Interviewer: The target is a minor tail protein from Omegavirus, possibly just one domain of it: MIDRPVPQMVVVDHGTEAGIDWATCEAPLYGAINGYVRIPEGHPWHGLNYEEIYVEAPGGLTYSENGWIGFDTLHLGDYWPGMRQAGYGPPSFHDMEWDAGMVAEEARLLAQRVAEAAS

The starting binder is an antibody Fv, numbered sequentially along each chain: VH: QVQLVQSGGGLVKPGGSLRLSCAASGFTLSENLMSWIRQAPGKGLEWVSDIAKGDDNAEYADFVKGRLTISRDNVKNSMYLHMNSLRVEDTAVYYCARLQEGFDVWGQGTLVTVSA VL: EIVMTQSPGTLSLSPGETATLSCRASQMVREIGLAWYQQRRGQAPRLLIYGASIRATDTPDRFRGSGSGTDFILTISRLEPEDFAVYYCQYYHHNRVTFGQGTKLEIK

A model of the two together, with the target as the first chain:
């Protein structure tokens, strides 16, 4: 059983990458999926606010709480199918059309970067 | 037609307890993120708590942790705000609301007055 | 911690005029998570705009939302008597909901 990165968000997928736990969660808006990585106790980033952490993530980090850091996928140019149903037009030529697997891949990459920062 | 109907509330002394109720019709509560939002007299809106879809996992505003608890009864299609150790500053109208693209459905509000 | 700051606190105008209400975030936010609400005296709030610029069901087209980054605007053209109310902006961020403190639009 994995602790939730965000208590009110359902976990869609999770795993461990390079010894670091990762998870993806259903965001409340537009069916989007967010990505999260757990910062172990003793890690240099443990307990830091995401604004104090420099690491690559889609659109940068936007979450740090409950021992997790994370990113969202609703930046300018990001597109989720739920946006069409909410009155946005179809994706533009330049939009990134996300799916859950893509977010999981980005969460695993973030986990690798967290592991590298420990060494 | 989609509707949230609230009940409960009233006058209570500091340290007291209350339970607020929010019943949904026209949609299934457990399929939506649901929230409590409050408004002190003459003041703005303040988020209190959320409850997750499908289970009892919840999040709370910092001022609330330990004193207020959100819950849901799927059989009654209702949610509750269990209020304990109430303080005078908890005096407010409490709204339940459903989150979609924004809070698109609101209850009518329930007044809670905490007074010595 | 994201704080939403609205200005002006009170705006006094006459019917038929155009109101411009501002909402500023303390850091860059996603316009897609930004919403506006109207609250008339004695009533629950009502969703007007979501995604910073998309009108909710039954929102008159004289209500327009715009902005990005940290600065967001609600414009109300050709003010009607029922538009004189309090307006709130709101942002949803992962595990938190934040409202602005409100702008009261009152009749002059």

Where do they meet?

Designer: Every structure and effect on binding here is a computed guess, presumably reasonable but never measured. VH CDR-H2 lies against target Arg4, Pro7, Gln8 and Glu26, while CDR-H3 reaches target Pro28 to Tyr30. VL CDR-L1 meets target Tyr30, Asp72, Leu74 and Tyr88, and CDR-L3 covers strands carrying target Thr62, Tyr63 and Glu65.

Interviewer: What happens with VL p.Ile32Leu and p.Gly51Tyr?

Designer: Predicted affinity falls. In CDR-L1, Ile32 makes a backbone hydrogen bond to target Tyr30 and packs against Tyr30, Leu74, Met83 and Tyr88. Leucine, branched differently, keeps only Leu74. Tyr51 in CDR-L2 picks up target Met83 and Tyr88, apparently without compensating. The starting design remains the incumbent, our best so far.

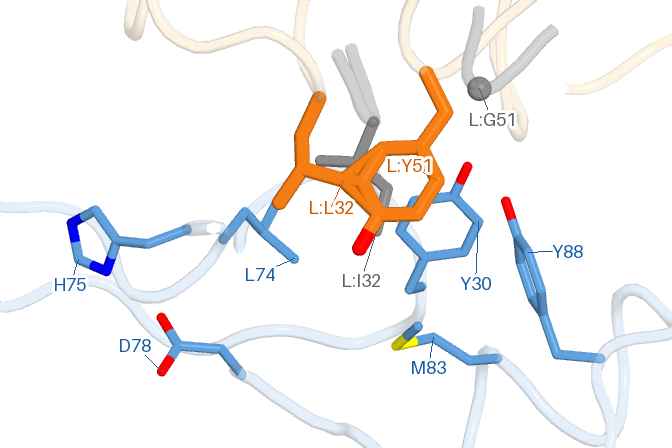
VL p.Ile32Leu and p.Gly51Tyr near target Tyr30, Leu74, Met83 and Tyr88, with old side chains gray, new ones orange and target residues blue. Dashes in these pictures mark polar contacts in a single prediction; some don't hold up in repeat predictions, and the text doesn't count them.

Interviewer: And VH p.Glu101Arg with VL p.Tyr92His and p.Asn95Gly?

Designer: They are strongly disfavored by the calculation. Glu101 rests on target Tyr30 and Ala86, Tyr92 hydrogen-bonds to target Gln8, and Asn95 links target Gln8 and Glu65. The variant has no reliable placement, so I cannot apportion blame.

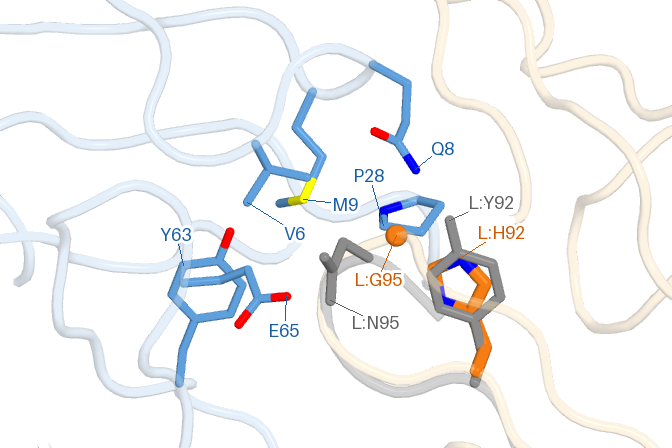
VL p.Asn95Gly and p.Tyr92His near target Gln8, Pro28, Tyr63 and Glu65.

Interviewer: How about VH p.Ala52Ile and p.Glu59Gln with VL p.Arg96Lys?

Designer: The predicted effect is strongly negative. Ala52 and Glu59 both touch target Gln8, and Arg96 forms a salt bridge with target Glu65. Isoleucine might crowd the site, or lysine reach less well, but the new binding geometry is too uncertain to tell.

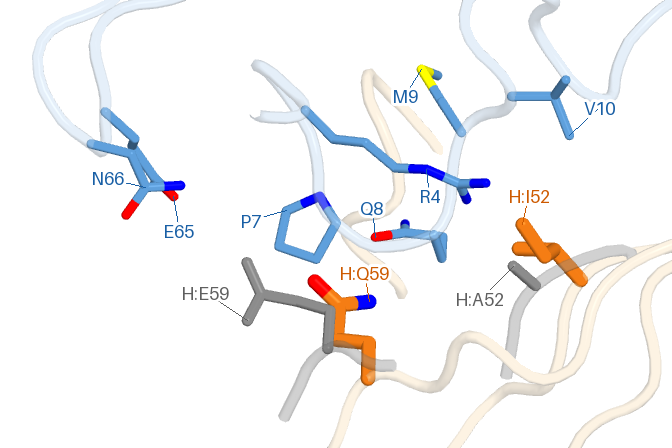
VH p.Glu59Gln and p.Ala52Ile near target Pro7, Gln8 and Glu65.

Interviewer: What does VH p.Gly54Tyr with VL p.Tyr92His do?

Designer: The pair is expected to hurt. Tyr54 adds only a grazing contact with target Val10. His92 stays against target Pro28 but loses tyrosine's hydrogen bond to Gln8, perhaps because it is shorter.

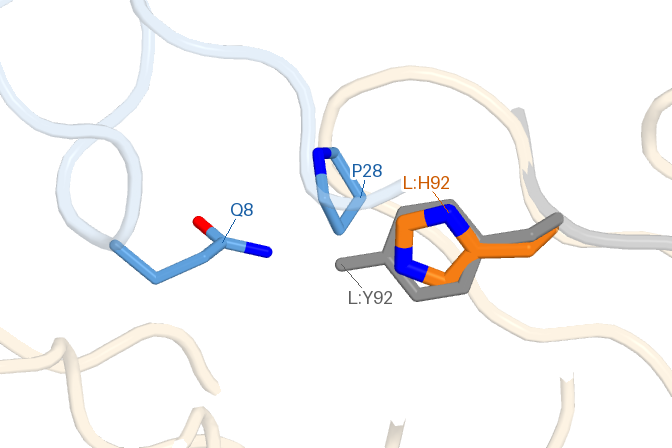
VL p.Tyr92His beside target Gln8 and Pro28.

Interviewer: And VH p.Glu59Arg alone?

Designer: Predicted affinity falls sharply. Glu59 sits near target Glu65, so reversing its charge looks attractive, yet no dependable complex emerges. Glu59 also packs against target Pro7 and Gln8. Arginine may disturb that fit, or repel VL Arg96, which already pairs with Glu65.

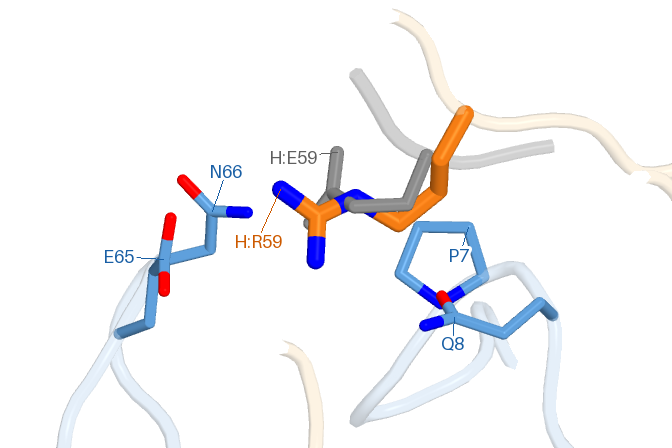
VH p.Glu59Arg near target Pro7, Gln8 and Glu65.

Interviewer: What about VH p.Asp55Phe and p.Asn57Ser with VL p.Gln27Leu?

Designer: The modelled interface deteriorates badly, leaving no trustworthy arrangement. Asp55 and Asn57 hold target Arg4, and Gln27 hydrogen-bonds to target Tyr50. Phenylalanine cannot form Asp55's salt bridge, nor leucine that hydrogen bond, which plausibly contributes.

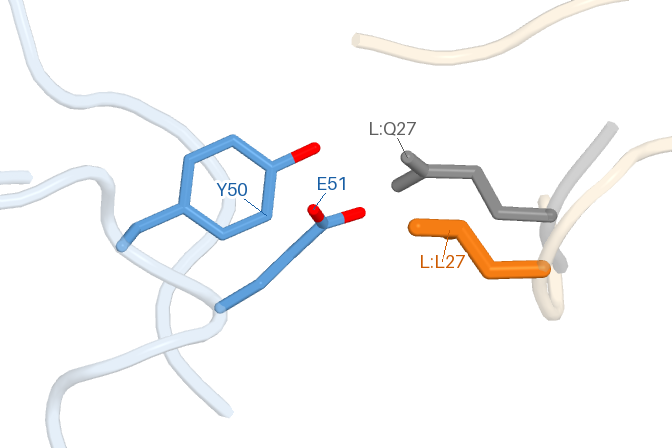
VL p.Gln27Leu beside target Tyr50 and Glu51.

Interviewer: How does the round with VH p.Leu99Tyr and VL p.Glu31Tyr go?

Designer: The predicted effect is neutral. Tyr99 covers target Pro28 and Leu29, as leucine does, and Tyr31 newly reaches target Leu76. VL Gly51 gains a backbone hydrogen bond to target Tyr88, while VH Glu101 loses target Ala86. The incumbent stays.

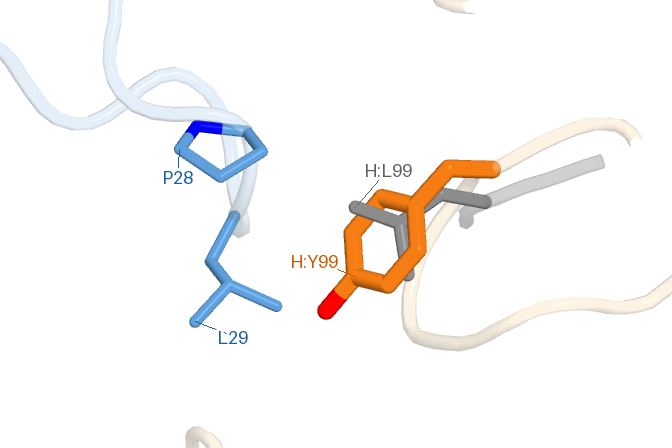
VH p.Leu99Tyr beside target Pro28 and Leu29.

Interviewer: And VH p.Ala52Glu?

Designer: It is expected to hurt greatly. Alanine packs against target Gln8, whereas the glutamate variant cannot be placed with confidence. Since isoleucine here also belonged to a heavily disfavored set, I infer there is little spare room.

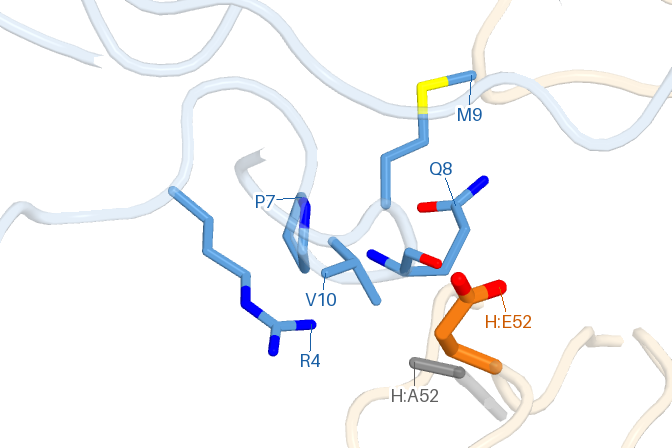
VH p.Ala52Glu near target Arg4, Pro7, Gln8 and Val10.

Interviewer: What about VH p.Gly54Tyr with VL p.Ile54Lys?

Designer: Predicted affinity rises, and both enter the incumbent. Tyr54 again just brushes target Val10. In CDR-L2, Lys54 keeps isoleucine's packing on target Tyr88 and adds a hydrogen bond to the Gly87 backbone. Lysine offers both a hydrocarbon stem and a polar tip, but neither substitution is isolated here.

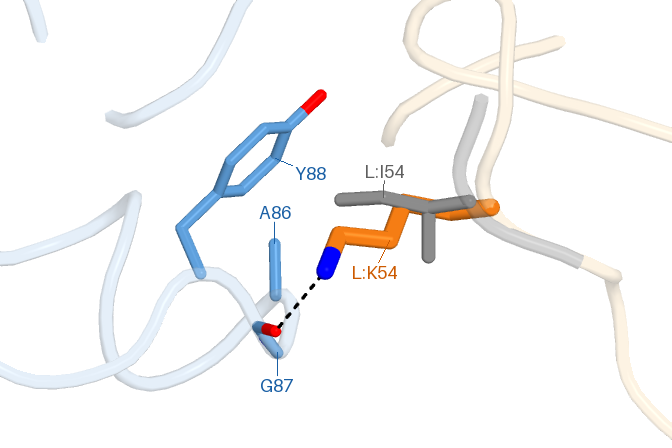
VL p.Ile54Lys beside target Ala86, Gly87 and Tyr88.

Interviewer: And VL p.Ile32Gln with p.Tyr50Met?

Designer: The calculation disfavors them. Gln32 retains target Tyr30 and touches Met83, but loses Leu74 and Tyr88, suggesting a poorer fit to that hydrophobic patch. At framework position 50, methionine lacks tyrosine's hydroxyl, and the hydrogen bond to the target Ala86 backbone disappears. VL Lys54 also loses its bond to target Gly87.

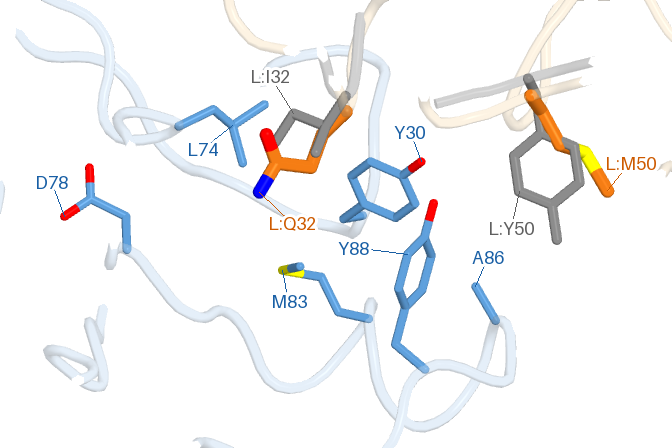
VL p.Ile32Gln and p.Tyr50Met near target Tyr30, Leu74, Ala86 and Tyr88.

Interviewer: What does VL p.Gly33Leu do?

Designer: The modelled interface improves, so it is carried forward. This CDR-L1 glycine hardly reaches target Leu29, while leucine packs against it, probably filling a hydrophobic gap. VH Leu99 also gains target Leu29 and VL His93 gains target Thr62, although VH Glu101 leaves target Tyr30.

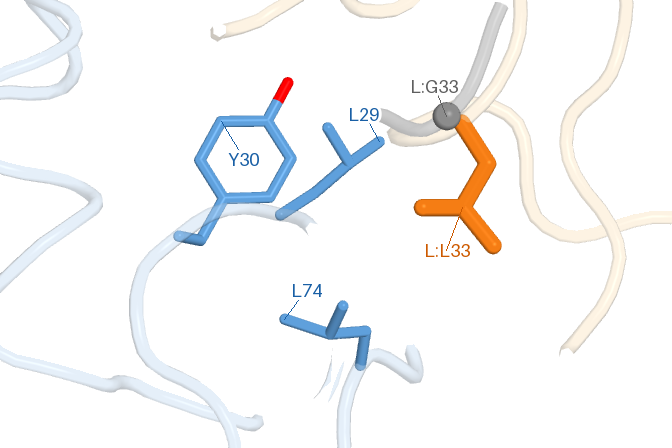
VL p.Gly33Leu near target Leu29, Tyr30 and Leu74.

Interviewer: And VH p.Leu29Ile?

Designer: Predicted affinity is essentially unchanged. Neither side chain at this CDR-H1 position steadily touches the target. VL His93 loses its packing on target Thr62 at no evident cost, and the incumbent stands.

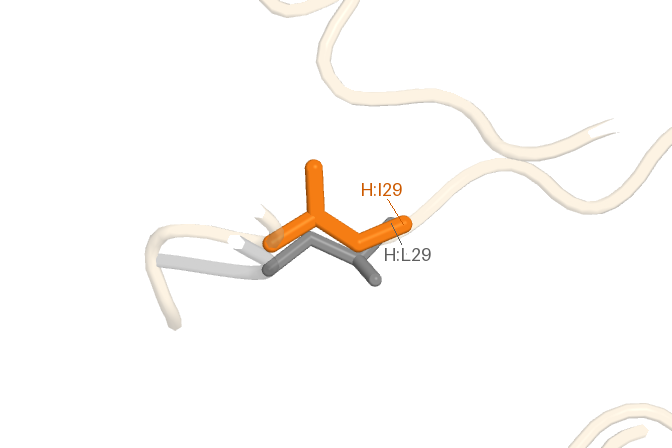
VH p.Leu29Ile, with no target residue close enough to draw.

Interviewer: How about VH p.Leu33Phe and p.Asp55Trp?

Designer: The predicted effect is negative. Phe33 packs on target Gln8 and Pro28, which leucine only skims. Trp55, however, replaces the salt bridge to target Arg4 with packing alone. Both aromatic replacements of Asp55 occur in disfavored sets, so I suspect the charge matters.

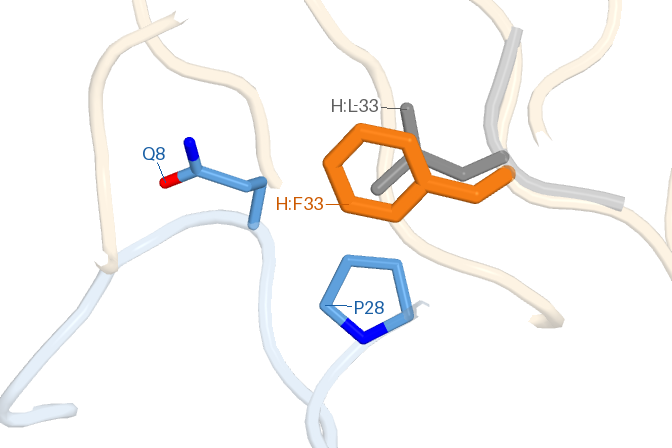
VH p.Leu33Phe beside target Gln8 and Pro28.

Interviewer: And VH p.Glu101Ala, p.Gly102Asn and p.Phe103Gln, all in CDR-H3?

Designer: Together they are expected to help, and all join the incumbent. Position 101 shifts from target Ala86 to Tyr30. Asn102, where glycine has no steady contact, packs on Ala86 and hydrogen-bonds to its backbone. Position 103 stays off the target.

Packing also grows from VH Leu33 to target Pro28, VH Tyr54 to target Val10, and VL Tyr92 to target Leu29. VH Leu99 releases target Leu29, and Tyr92 gives up its bond to target Gln8, so that bond is evidently dispensable here. The loop may sit better, but the credit belongs to the set.

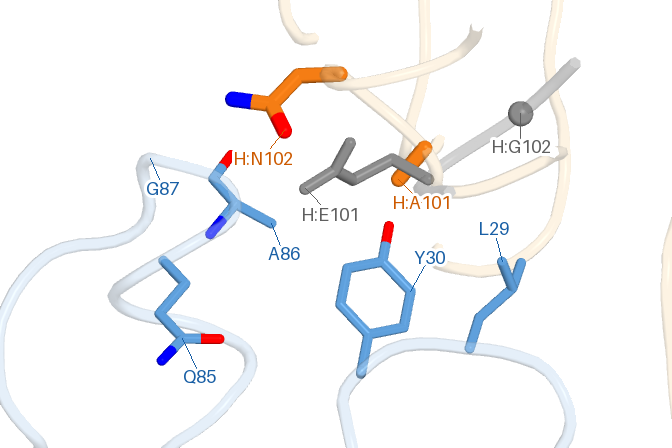
VH p.Glu101Ala and p.Gly102Asn near target Leu29, Tyr30 and Ala86.

Interviewer: What about VL p.Gln27His and p.Gly51Val?

Designer: The modelled interface deteriorates. Position 27 switches its hydrogen bond from target Tyr50 to Glu51, and Val51 packs on target Tyr88, which glycine merely grazes. Meanwhile VH Asn102 loses packing on target Ala86, VL Arg30 loses packing on target Asp72, and VL Lys54 loses its bond to target Gly87. Bulk at 51 may displace neighbors, which would also fit the earlier tyrosine.

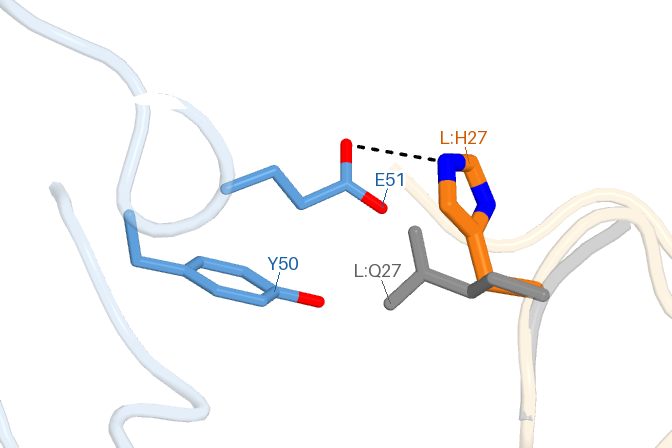
VL p.Gln27His beside target Tyr50 and Glu51.

Interviewer: And VL p.Ile32Met, p.Lys54Phe and p.Arg96Asp?

Designer: Predicted affinity falls steeply. Met32 preserves isoleucine's contacts, and Phe54 keeps target Tyr88 but loses Gly87. Asp96 turns the salt bridge with target Glu65 into two nearby negative charges, the likeliest cause, though it is not isolated.

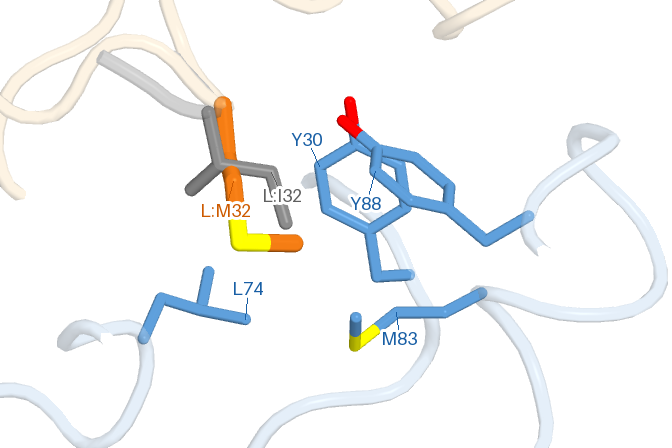
VL p.Ile32Met among target Tyr30, Leu74, Met83 and Tyr88.

Interviewer: What happens with VL p.Lys54Ser?

Designer: It is expected to make little difference, so lysine stays. Serine loses target Gly87 and scarcely touches Tyr88, while VH Gln100 gains a hydrogen bond to the target Pro28 backbone. Either that compensates, or lysine's contacts matter less than they appear to.

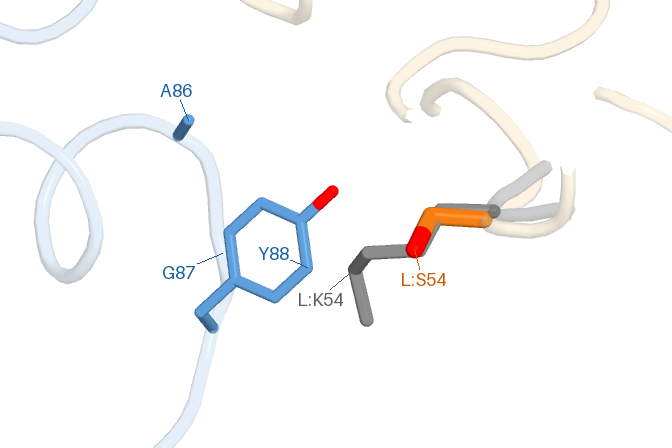
VL p.Lys54Ser beside target Ala86, Gly87 and Tyr88.

Interviewer: Which design comes out best?

Designer: The incumbent carrying VH p.Gly54Tyr, p.Glu101Ala, p.Gly102Asn and p.Phe103Gln with VL p.Gly33Leu and p.Ile54Lys. It is strongly favored over the start, with a confidently modelled interface. Its sequence is: VH: QVQLVQSGGGLVKPGGSLRLSCAASGFTLSENLMSWIRQAPGKGLEWVSDIAKYDDNAEYADFVKGRLTISRDNVKNSMYLHMNSLRVEDTAVYYCARLQANQDVWGQGTLVTVSA VL: EIVMTQSPGTLSLSPGETATLSCRASQMVREILLAWYQQRRGQAPRLLIYGASKRATDTPDRFRGSGSGTDFILTISRLEPEDFAVYYCQYYHHNRVTFGQGTKLEIK

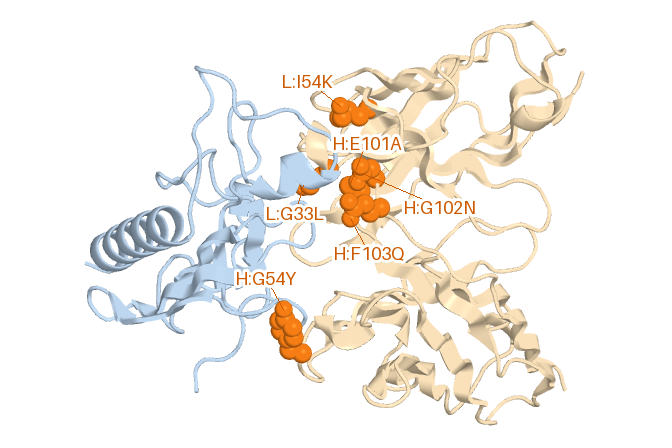
The final complex, with the target pale blue, the binder pale orange and side chains differing from the start as orange spheres.

Interviewer: So what does this target want from a binder?

Designer: The predictions favor hydrophobic packing around target Leu29, Tyr30, Leu74, Met83 and Tyr88, supplied by VL Ile32 and Leu33. Leu33 is the only gain isolated by a single substitution. They also favor hydrogen-bond donors for the target Ala86 backbone, namely VL Tyr50 and VH Asn102, the latter as part of the revised CDR-H3.

The best model keeps its charge pairs: VH Asp55 and Lys53 with target Arg4 and Glu26, and VL Arg30 and Arg96 with target Asp72 and Glu65. VL His94 and Asn95 supply hydrogen bonds to the target's strands. VL position 54 accepts lysine or serine.

The clearest things to avoid are glutamate at VH 52, where small alanine suits target Gln8, and arginine at VH 59. More tentatively, the predictions argue against bulk at VL 51, an acid at VL 96, and trading salt bridges for extra packing.